# Reading an antibody interface on a Vibrio DUF1090 protein

Our starting design is an antibody Fv, a paired heavy and light variable domain, set against the helices of a DUF1090 family protein from Vibrio. All structures and outcomes here are computed predictions, untested by experiment.

Target sequence, possibly one domain of the protein: MKIYQGVLALTLLIASGTTWAQSCSDKIGCAEKTCQIETQLEMAKLHDNQDKEAGLTTALQQAKLHCTDASLESNLYDDISDVQKDMAEHKADLVEAMQDNKADKIKKYQDKIAEDEQKLDQLQLEAAKFKK

Starting design: VH: QVQLTESGPGLVAPSQSLSITCTVSGFSLTYYIVHWVRQPPGKGLEWLVVIINDEKSLYNSALKSRLSISKDNSKSQVFLKMNSLQTDDTAMYYCARGLLMDYWGQGTTLTVSS VL: DIELTQSPATLSVTPGDSVSLSCRASQSVDDFLHWYQQKSHESPRLLIKYTSQLLSGIPSRFSGSGSGTDFTLSINSVETEDFGMYFCQQNKPIPYTFGGGTKLEIK

Numbering is sequential along each chain, rather than by an antibody scheme. Heavy Tyr31 lies against target Gln84, while heavy Tyr32 covers target Met87, Glu117 and Leu120 and hydrogen-bonds to Asp121. Heavy Ile33, Ile52, Lys56 and Leu58 line the target stretch bearing Lys91, Val95 and Met98. Heavy Arg97 forms a salt bridge with target Asp121, and heavy Leu99, light Phe32 and light Asn91 gather around target Gln110.

Each candidate is built from and compared with the template, the best design so far.

## 1. Heavy positions 32 and 53

Problem: Do heavy p.Tyr32Asn and p.Asn53Asp damage the interface?

Solution: Yes, predicted binding suffers badly, and no reliable pose emerges. In CDR-H1, asparagine gives up the ring that covers target Met87, Glu117 and Leu120. In CDR-H2, aspartate adds charge beside target Lys91, Ala92 and Val95. Either could be responsible.

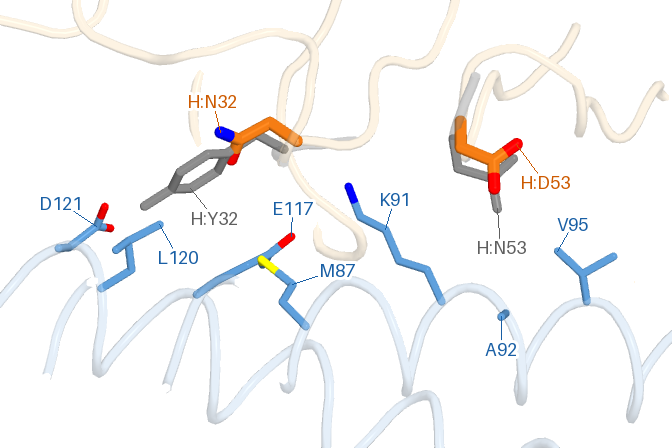
Heavy p.Tyr32Asn and p.Asn53Asp near target Met87, Lys91, Val95 and Asp121, with old side chains gray, new ones orange and target residues blue. Here and below, any dashes link polar atoms that lie close in one sampled model; the text follows the consensus of the predictions, so the two can differ.

## 2. Heavy position 103

Problem: Does heavy p.Tyr103Asn weaken or strengthen the association?

Solution: Neither, by prediction. This CDR-H3 tyrosine only grazes target Asp121, and asparagine makes no lasting contact, so there is apparently little to lose.

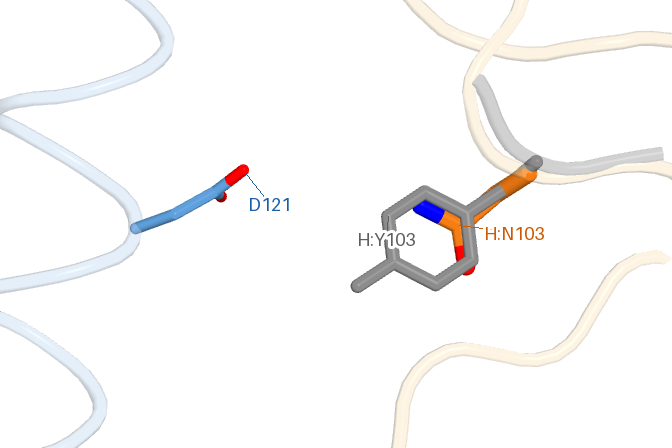
Heavy p.Tyr103Asn near target Asp121.

## 3. Heavy positions 31 and 52

Problem: We need a binder at least as good as the template. Does heavy p.Tyr31His with p.Ile52Asp clear that bar?

Solution: No, it is predicted to fall far short, with no dependable placement. Tyr31 normally rests on target Gln84, and Ile52 in CDR-H2 on target Lys91 and Val95. Burying aspartate against valine may be costly, but the substitutions are not separated here.

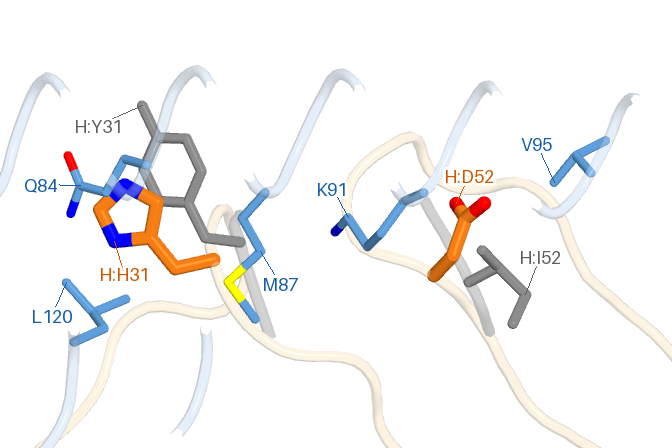
Heavy p.Tyr31His and p.Ile52Asp, overlaid on the template's pose, near target Gln84, Lys91 and Val95.

## 4. Heavy position 56 and light position 92

Problem: Do heavy p.Lys56Asn and light p.Lys92Leu harm the interface?

Solution: No, they are predicted to benefit binding. Heavy Asn56 keeps the contact with target Val95. In CDR-L3, a lysine that brushes target Gln110 becomes a leucine against target Ile106, and light Ile94 gains target Met98. Better hydrophobic packing may help, as may removing positive charges from a binder facing several lysines, though neither substitution can claim the credit alone. This candidate becomes the template.

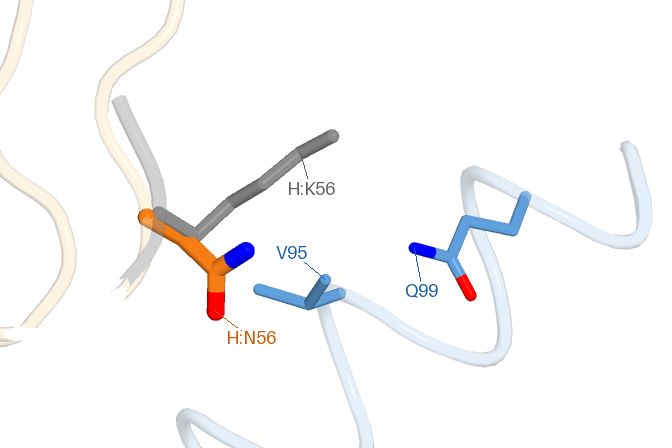
Heavy p.Lys56Asn near target Val95 and Gln99.

## 5. Heavy positions 26 and 31

Problem: Does heavy p.Gly26Ile with p.Tyr31Leu loosen or tighten the association?

Solution: Neither, in the prediction. Position 26 still only skims target Gln124. Leu31 keeps target Gln84 and its backbone hydrogen bond to Lys91, and adds Leu120, while heavy Tyr32 loses target Met87. These changes may offset each other, and the template stays.

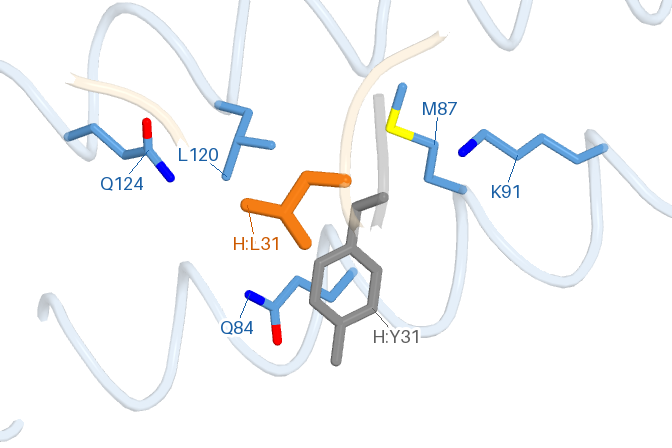
Heavy p.Tyr31Leu near target Gln84, Lys91 and Leu120.

## 6. Heavy position 31 and light position 94

Problem: Is heavy p.Tyr31Phe with light p.Ile94Thr at least as good as the template?

Solution: Yes, it is predicted to match the template, without replacing it. Phe31 preserves the contacts with target Gln84 and Lys91, suggesting that the hydroxyl is dispensable. The smaller light Thr94 nearly lets go of target Met98 at no evident net cost.

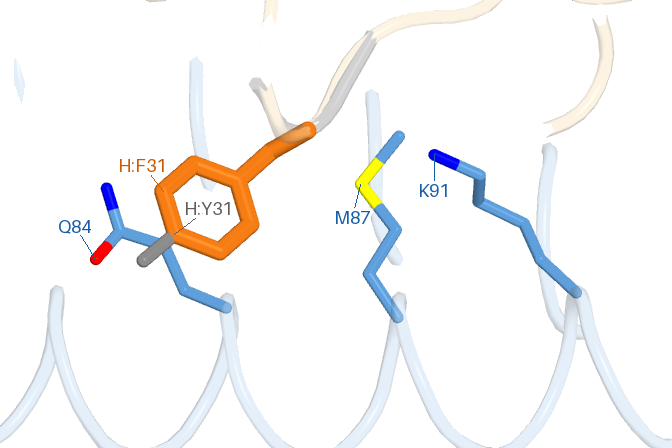
Heavy p.Tyr31Phe near target Gln84, Met87 and Lys91.

## 7. Heavy position 31

Problem: Does heavy p.Tyr31Trp damage the interface?

Solution: Yes, predicted binding suffers. Tryptophan keeps target Gln84 and Lys91 and reaches Leu120 and Gln124, but heavy Tyr32 loses target Met87. The larger ring may disturb its neighbor, although candidate 5 tolerates that same loss. More contact need not mean a better design.

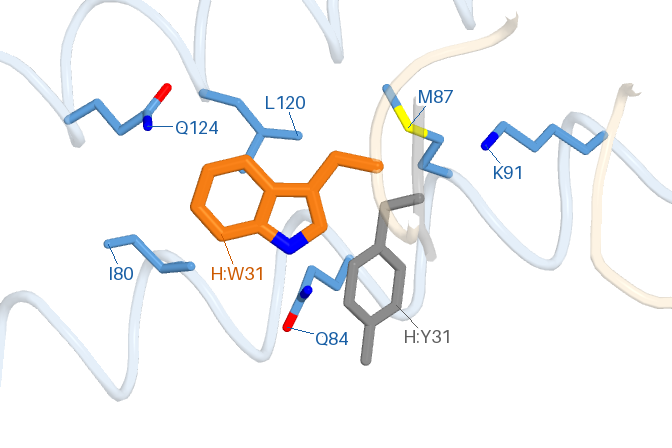
Heavy p.Tyr31Trp near target Gln84, Met87, Leu120 and Gln124.

## 8. Heavy position 31

Problem: Does heavy p.Tyr31His weaken or strengthen the association?

Solution: It is predicted to weaken it. Histidine retains the contacts with target Gln84 and Lys91, while heavy Tyr32 again slips off target Met87. A smaller, more polar ring may pack less well, but the contacts do not settle the cause.

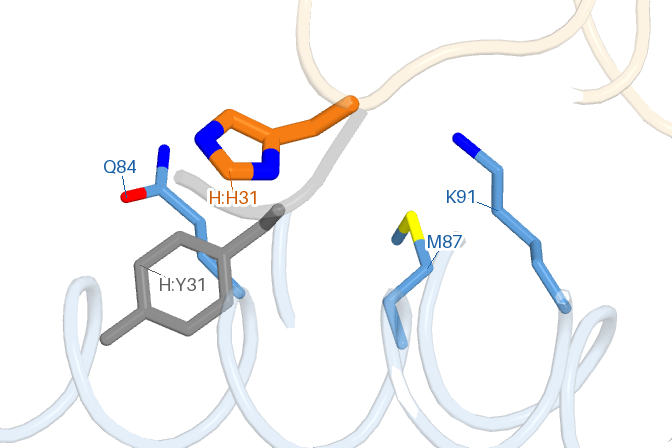
Heavy p.Tyr31His near target Gln84, Met87 and Lys91.

## 9. Heavy position 52 and light position 50

Problem: Does heavy p.Ile52Phe with light p.Tyr50Arg meet the template's standard?

Solution: Yes, it is predicted to draw level, in a shifted pose. Phe52 loses the backbone hydrogen bond to target Lys91 but extends its packing to Leu94 and Met98. In CDR-L2, Arg50 trades a hydrogen bond to target Gln110 for a salt bridge with Asp111. Light Asp30 pairs with target Lys107, but heavy Tyr32 loses its packing against target Met87, Glu117 and Leu120. Gains and losses seem to cancel, and the template stays.

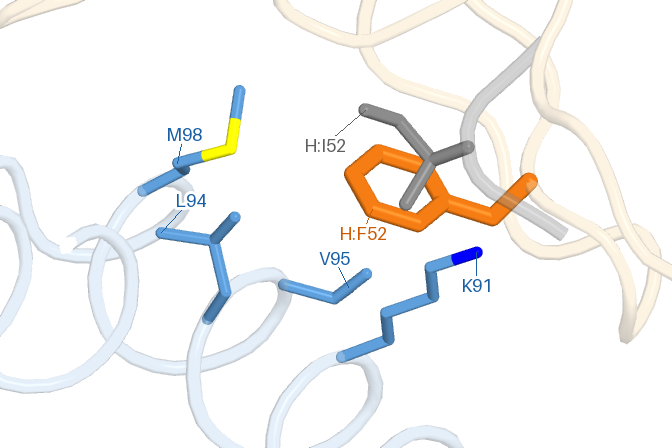
Heavy p.Ile52Phe near target Lys91, Leu94, Val95 and Met98.

## 10. Heavy positions 32 and 99

Problem: Do heavy p.Tyr32Lys and p.Leu99Asn hurt the interface?

Solution: Yes, predicted binding suffers severely. Lys32 forms a salt bridge with target Asp121 but abandons the ring's packing. In CDR-H3, Asn99 hydrogen-bonds to the backbone of target Gln110 but loses Ile113 and the bond to Glu117. The new polar contacts apparently cannot repay the combined loss.

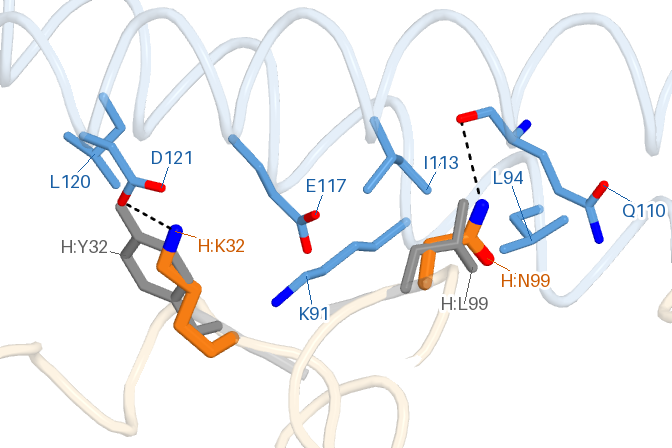
Heavy p.Tyr32Lys and p.Leu99Asn near target Gln110, Ile113, Glu117 and Asp121.

## 11. Heavy position 53

Problem: Does heavy p.Asn53Phe weaken or strengthen the association?

Solution: It weakens predicted binding sharply, leaving no trustworthy pose. Asn53 only brushes target Lys91 and Ala92, so lost contacts explain little. Since candidate 1 also loses its pose with aspartate here, asparagine may help shape CDR-H2.

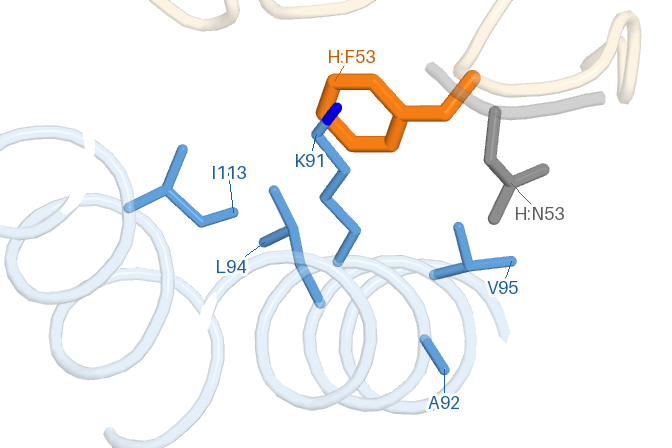
Heavy p.Asn53Phe near target Lys91, Ala92 and Val95.

## 12. Heavy positions 32 and 97

Problem: Does heavy p.Tyr32Phe with p.Arg97Asn reach the template's level?

Solution: No, it is predicted to fall far below. Both the hydroxyl's hydrogen bond and the arginine's salt bridge to target Asp121 disappear. Phe32 leaves the old patch and only grazes target Lys91, and Asn97 has no steady partner. Heavy Tyr103 picks up Asp121, evidently without compensating. The original pair seems to anchor this end of the interface.

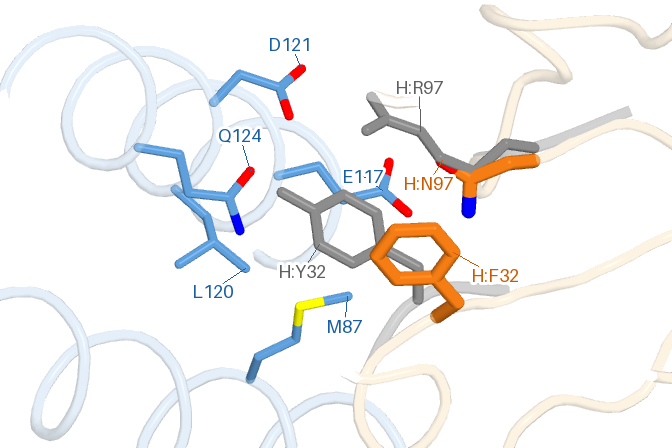
Heavy p.Tyr32Phe and p.Arg97Asn near target Met87, Glu117, Leu120 and Asp121.

## 13. Heavy positions 26 and 52

Problem: Do heavy p.Gly26Leu and p.Ile52Phe damage the interface?

Solution: Yes, the predicted damage is large. Leu26 drifts from target Gln124, and Phe52 touches only target Lys91, without the backbone bond. Heavy positions 52 and 56 both lose target Val95, and heavy Tyr32 loses Met87. Set beside candidate 9, this suggests that phenylalanine's fit depends on its accompanying substitution, though Leu26 could itself be at fault.

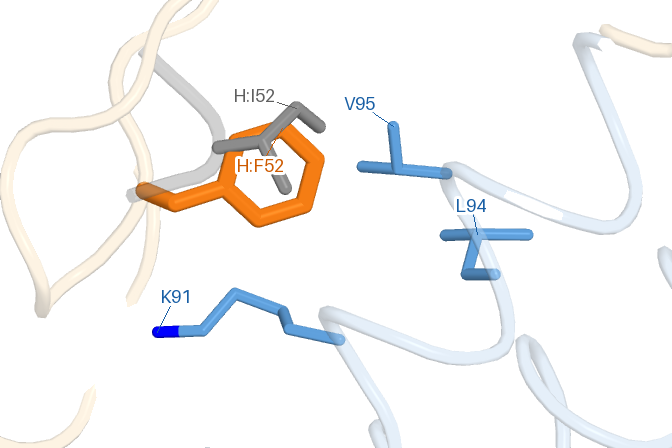
Heavy p.Ile52Phe near target Lys91, Leu94 and Val95.

## 14. Heavy position 33

Problem: Does heavy p.Ile33Val loosen or tighten the association?

Solution: It is predicted to loosen it greatly. Isoleucine in CDR-H1 presses against target Lys91, whereas valine, one carbon smaller, scarcely reaches it. Heavy Tyr32 also loses target Met87, and new light-chain contacts with target Lys107 and Gln110 bring no rescue. That carbon probably fills an important space.

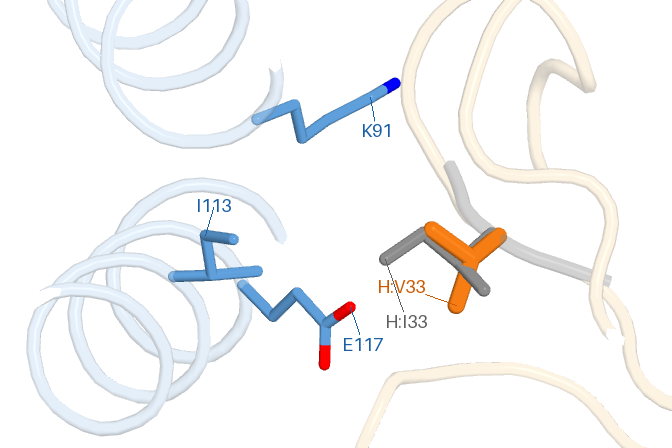
Heavy p.Ile33Val near target Lys91, Ile113 and Glu117.

## 15. Heavy position 99

Problem: Is heavy p.Leu99Val at least as good as the template?

Solution: Yes, and it is predicted to surpass it. Valine keeps target Gln110, Ile113 and the backbone hydrogen bond to Glu117, and adds Ala114. Heavy Ile33 now reaches target Ile113 too. A compact, still hydrophobic side chain seemingly lets the helix settle closer. This candidate becomes the template.

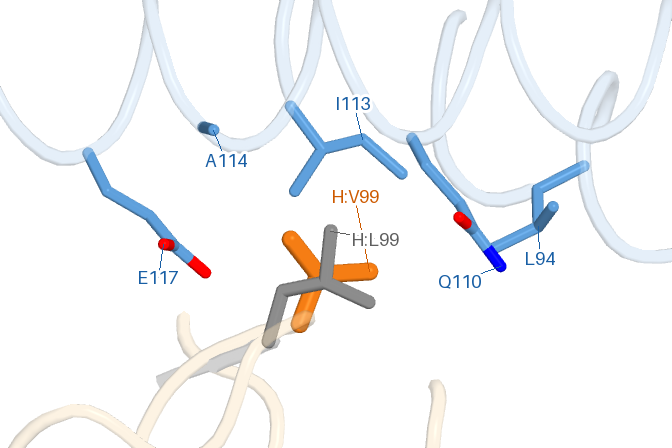
Heavy p.Leu99Val near target Gln110, Ile113, Ala114 and Glu117.

## 16. Heavy position 100

Problem: Does heavy p.Leu100Phe harm the interface?

Solution: No, predicted binding holds. Leucine in CDR-H3 has no lasting target contact, whereas phenylalanine meets target Gln110 and Ala114. Light Tyr50 gains contacts, but light Asp31 loses packing against target Lys107, and light Asn91 loses a hydrogen bond to target Gln110. This looks like an even exchange, and the template stays.

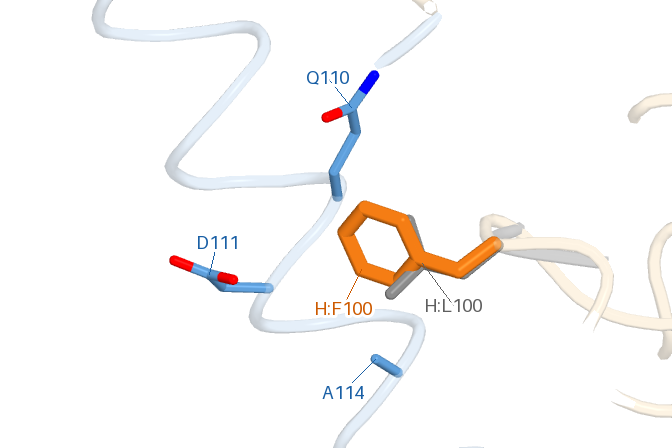
Heavy p.Leu100Phe near target Gln110, Asp111 and Ala114.

## 17. Heavy position 31

Problem: With heavy Val99 in place, does heavy p.Tyr31Trp weaken or strengthen the association?

Solution: Neither, by prediction. Tryptophan keeps target Gln84 and Lys91 and adds Met87, while light Leu92 regains target Ile106. Unlike in candidate 7, heavy Tyr32 holds its contacts, so the cost of tryptophan appears to depend on the template. The substitution is not kept.

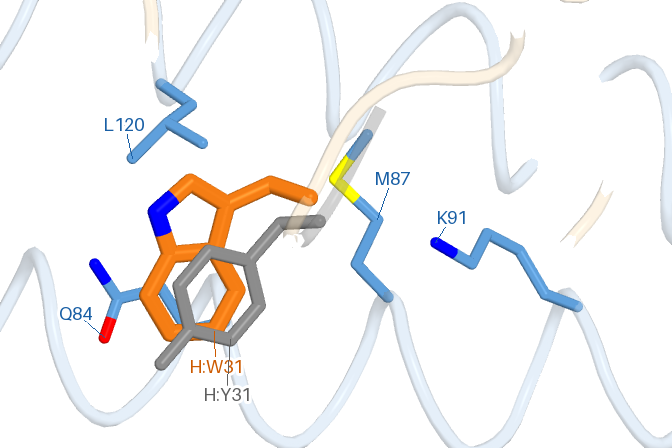
Heavy p.Tyr31Trp near target Gln84, Met87 and Lys91.

## The resulting design

Candidate 15 is the overall best, carrying heavy p.Lys56Asn, heavy p.Leu99Val and light p.Lys92Leu. It is predicted to bind far better than the start, with a confidently modelled interface.

Final design: VH: QVQLTESGPGLVAPSQSLSITCTVSGFSLTYYIVHWVRQPPGKGLEWLVVIINDENSLYNSALKSRLSISKDNSKSQVFLKMNSLQTDDTAMYYCARGVLMDYWGQGTTLTVSS VL: DIELTQSPATLSVTPGDSVSLSCRASQSVDDFLHWYQQKSHESPRLLIKYTSQLLSGIPSRFSGSGSGTDFTLSINSVETEDFGMYFCQQNLPIPYTFGGGTKLEIK

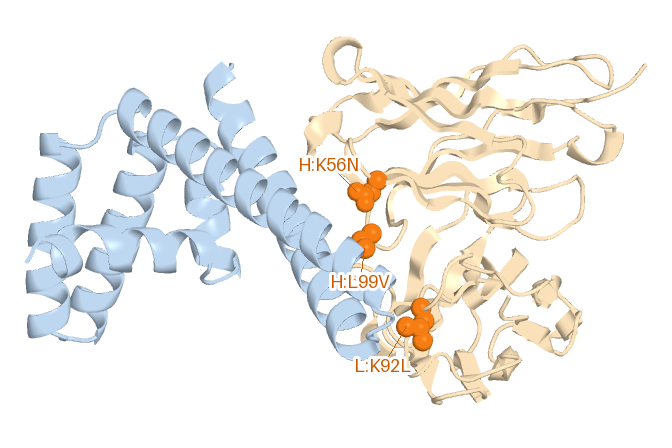
The final complex, with the target pale blue, the binder pale orange and side chains that differ from the start as orange spheres.

## What this target wants

The predictions favor keeping heavy Tyr32 and Arg97 together, giving target Met87 and Leu120 an aromatic cover and target Asp121 both a hydrogen bond and a positive charge. They favor closely fitted hydrophobic side chains in the middle: heavy Ile33 against target Lys91 and Ile113, heavy Ile52 against target Val95, and compact heavy Val99 against target Ile113 and Ala114.

Heavy Asn56 and light Leu92 are favored as a pair over the original lysines, with the leucine finally resting on target Ala103. Light Asp31, Phe32, Tyr50 and Asn91 supply charge, packing and hydrogen bonds around target Lys107 and Gln110. Heavy positions 31, 100 and 103 allow some variation, though none brings a predicted gain.

The predictions argue against shortening heavy Ile33, replacing heavy Asn53 with a bulky ring or placing histidine at heavy position 31. They also disfavor candidates that trade packing at heavy positions 32, 52 or 99 for polar or charged side chains, although those substitutions appear only in combinations.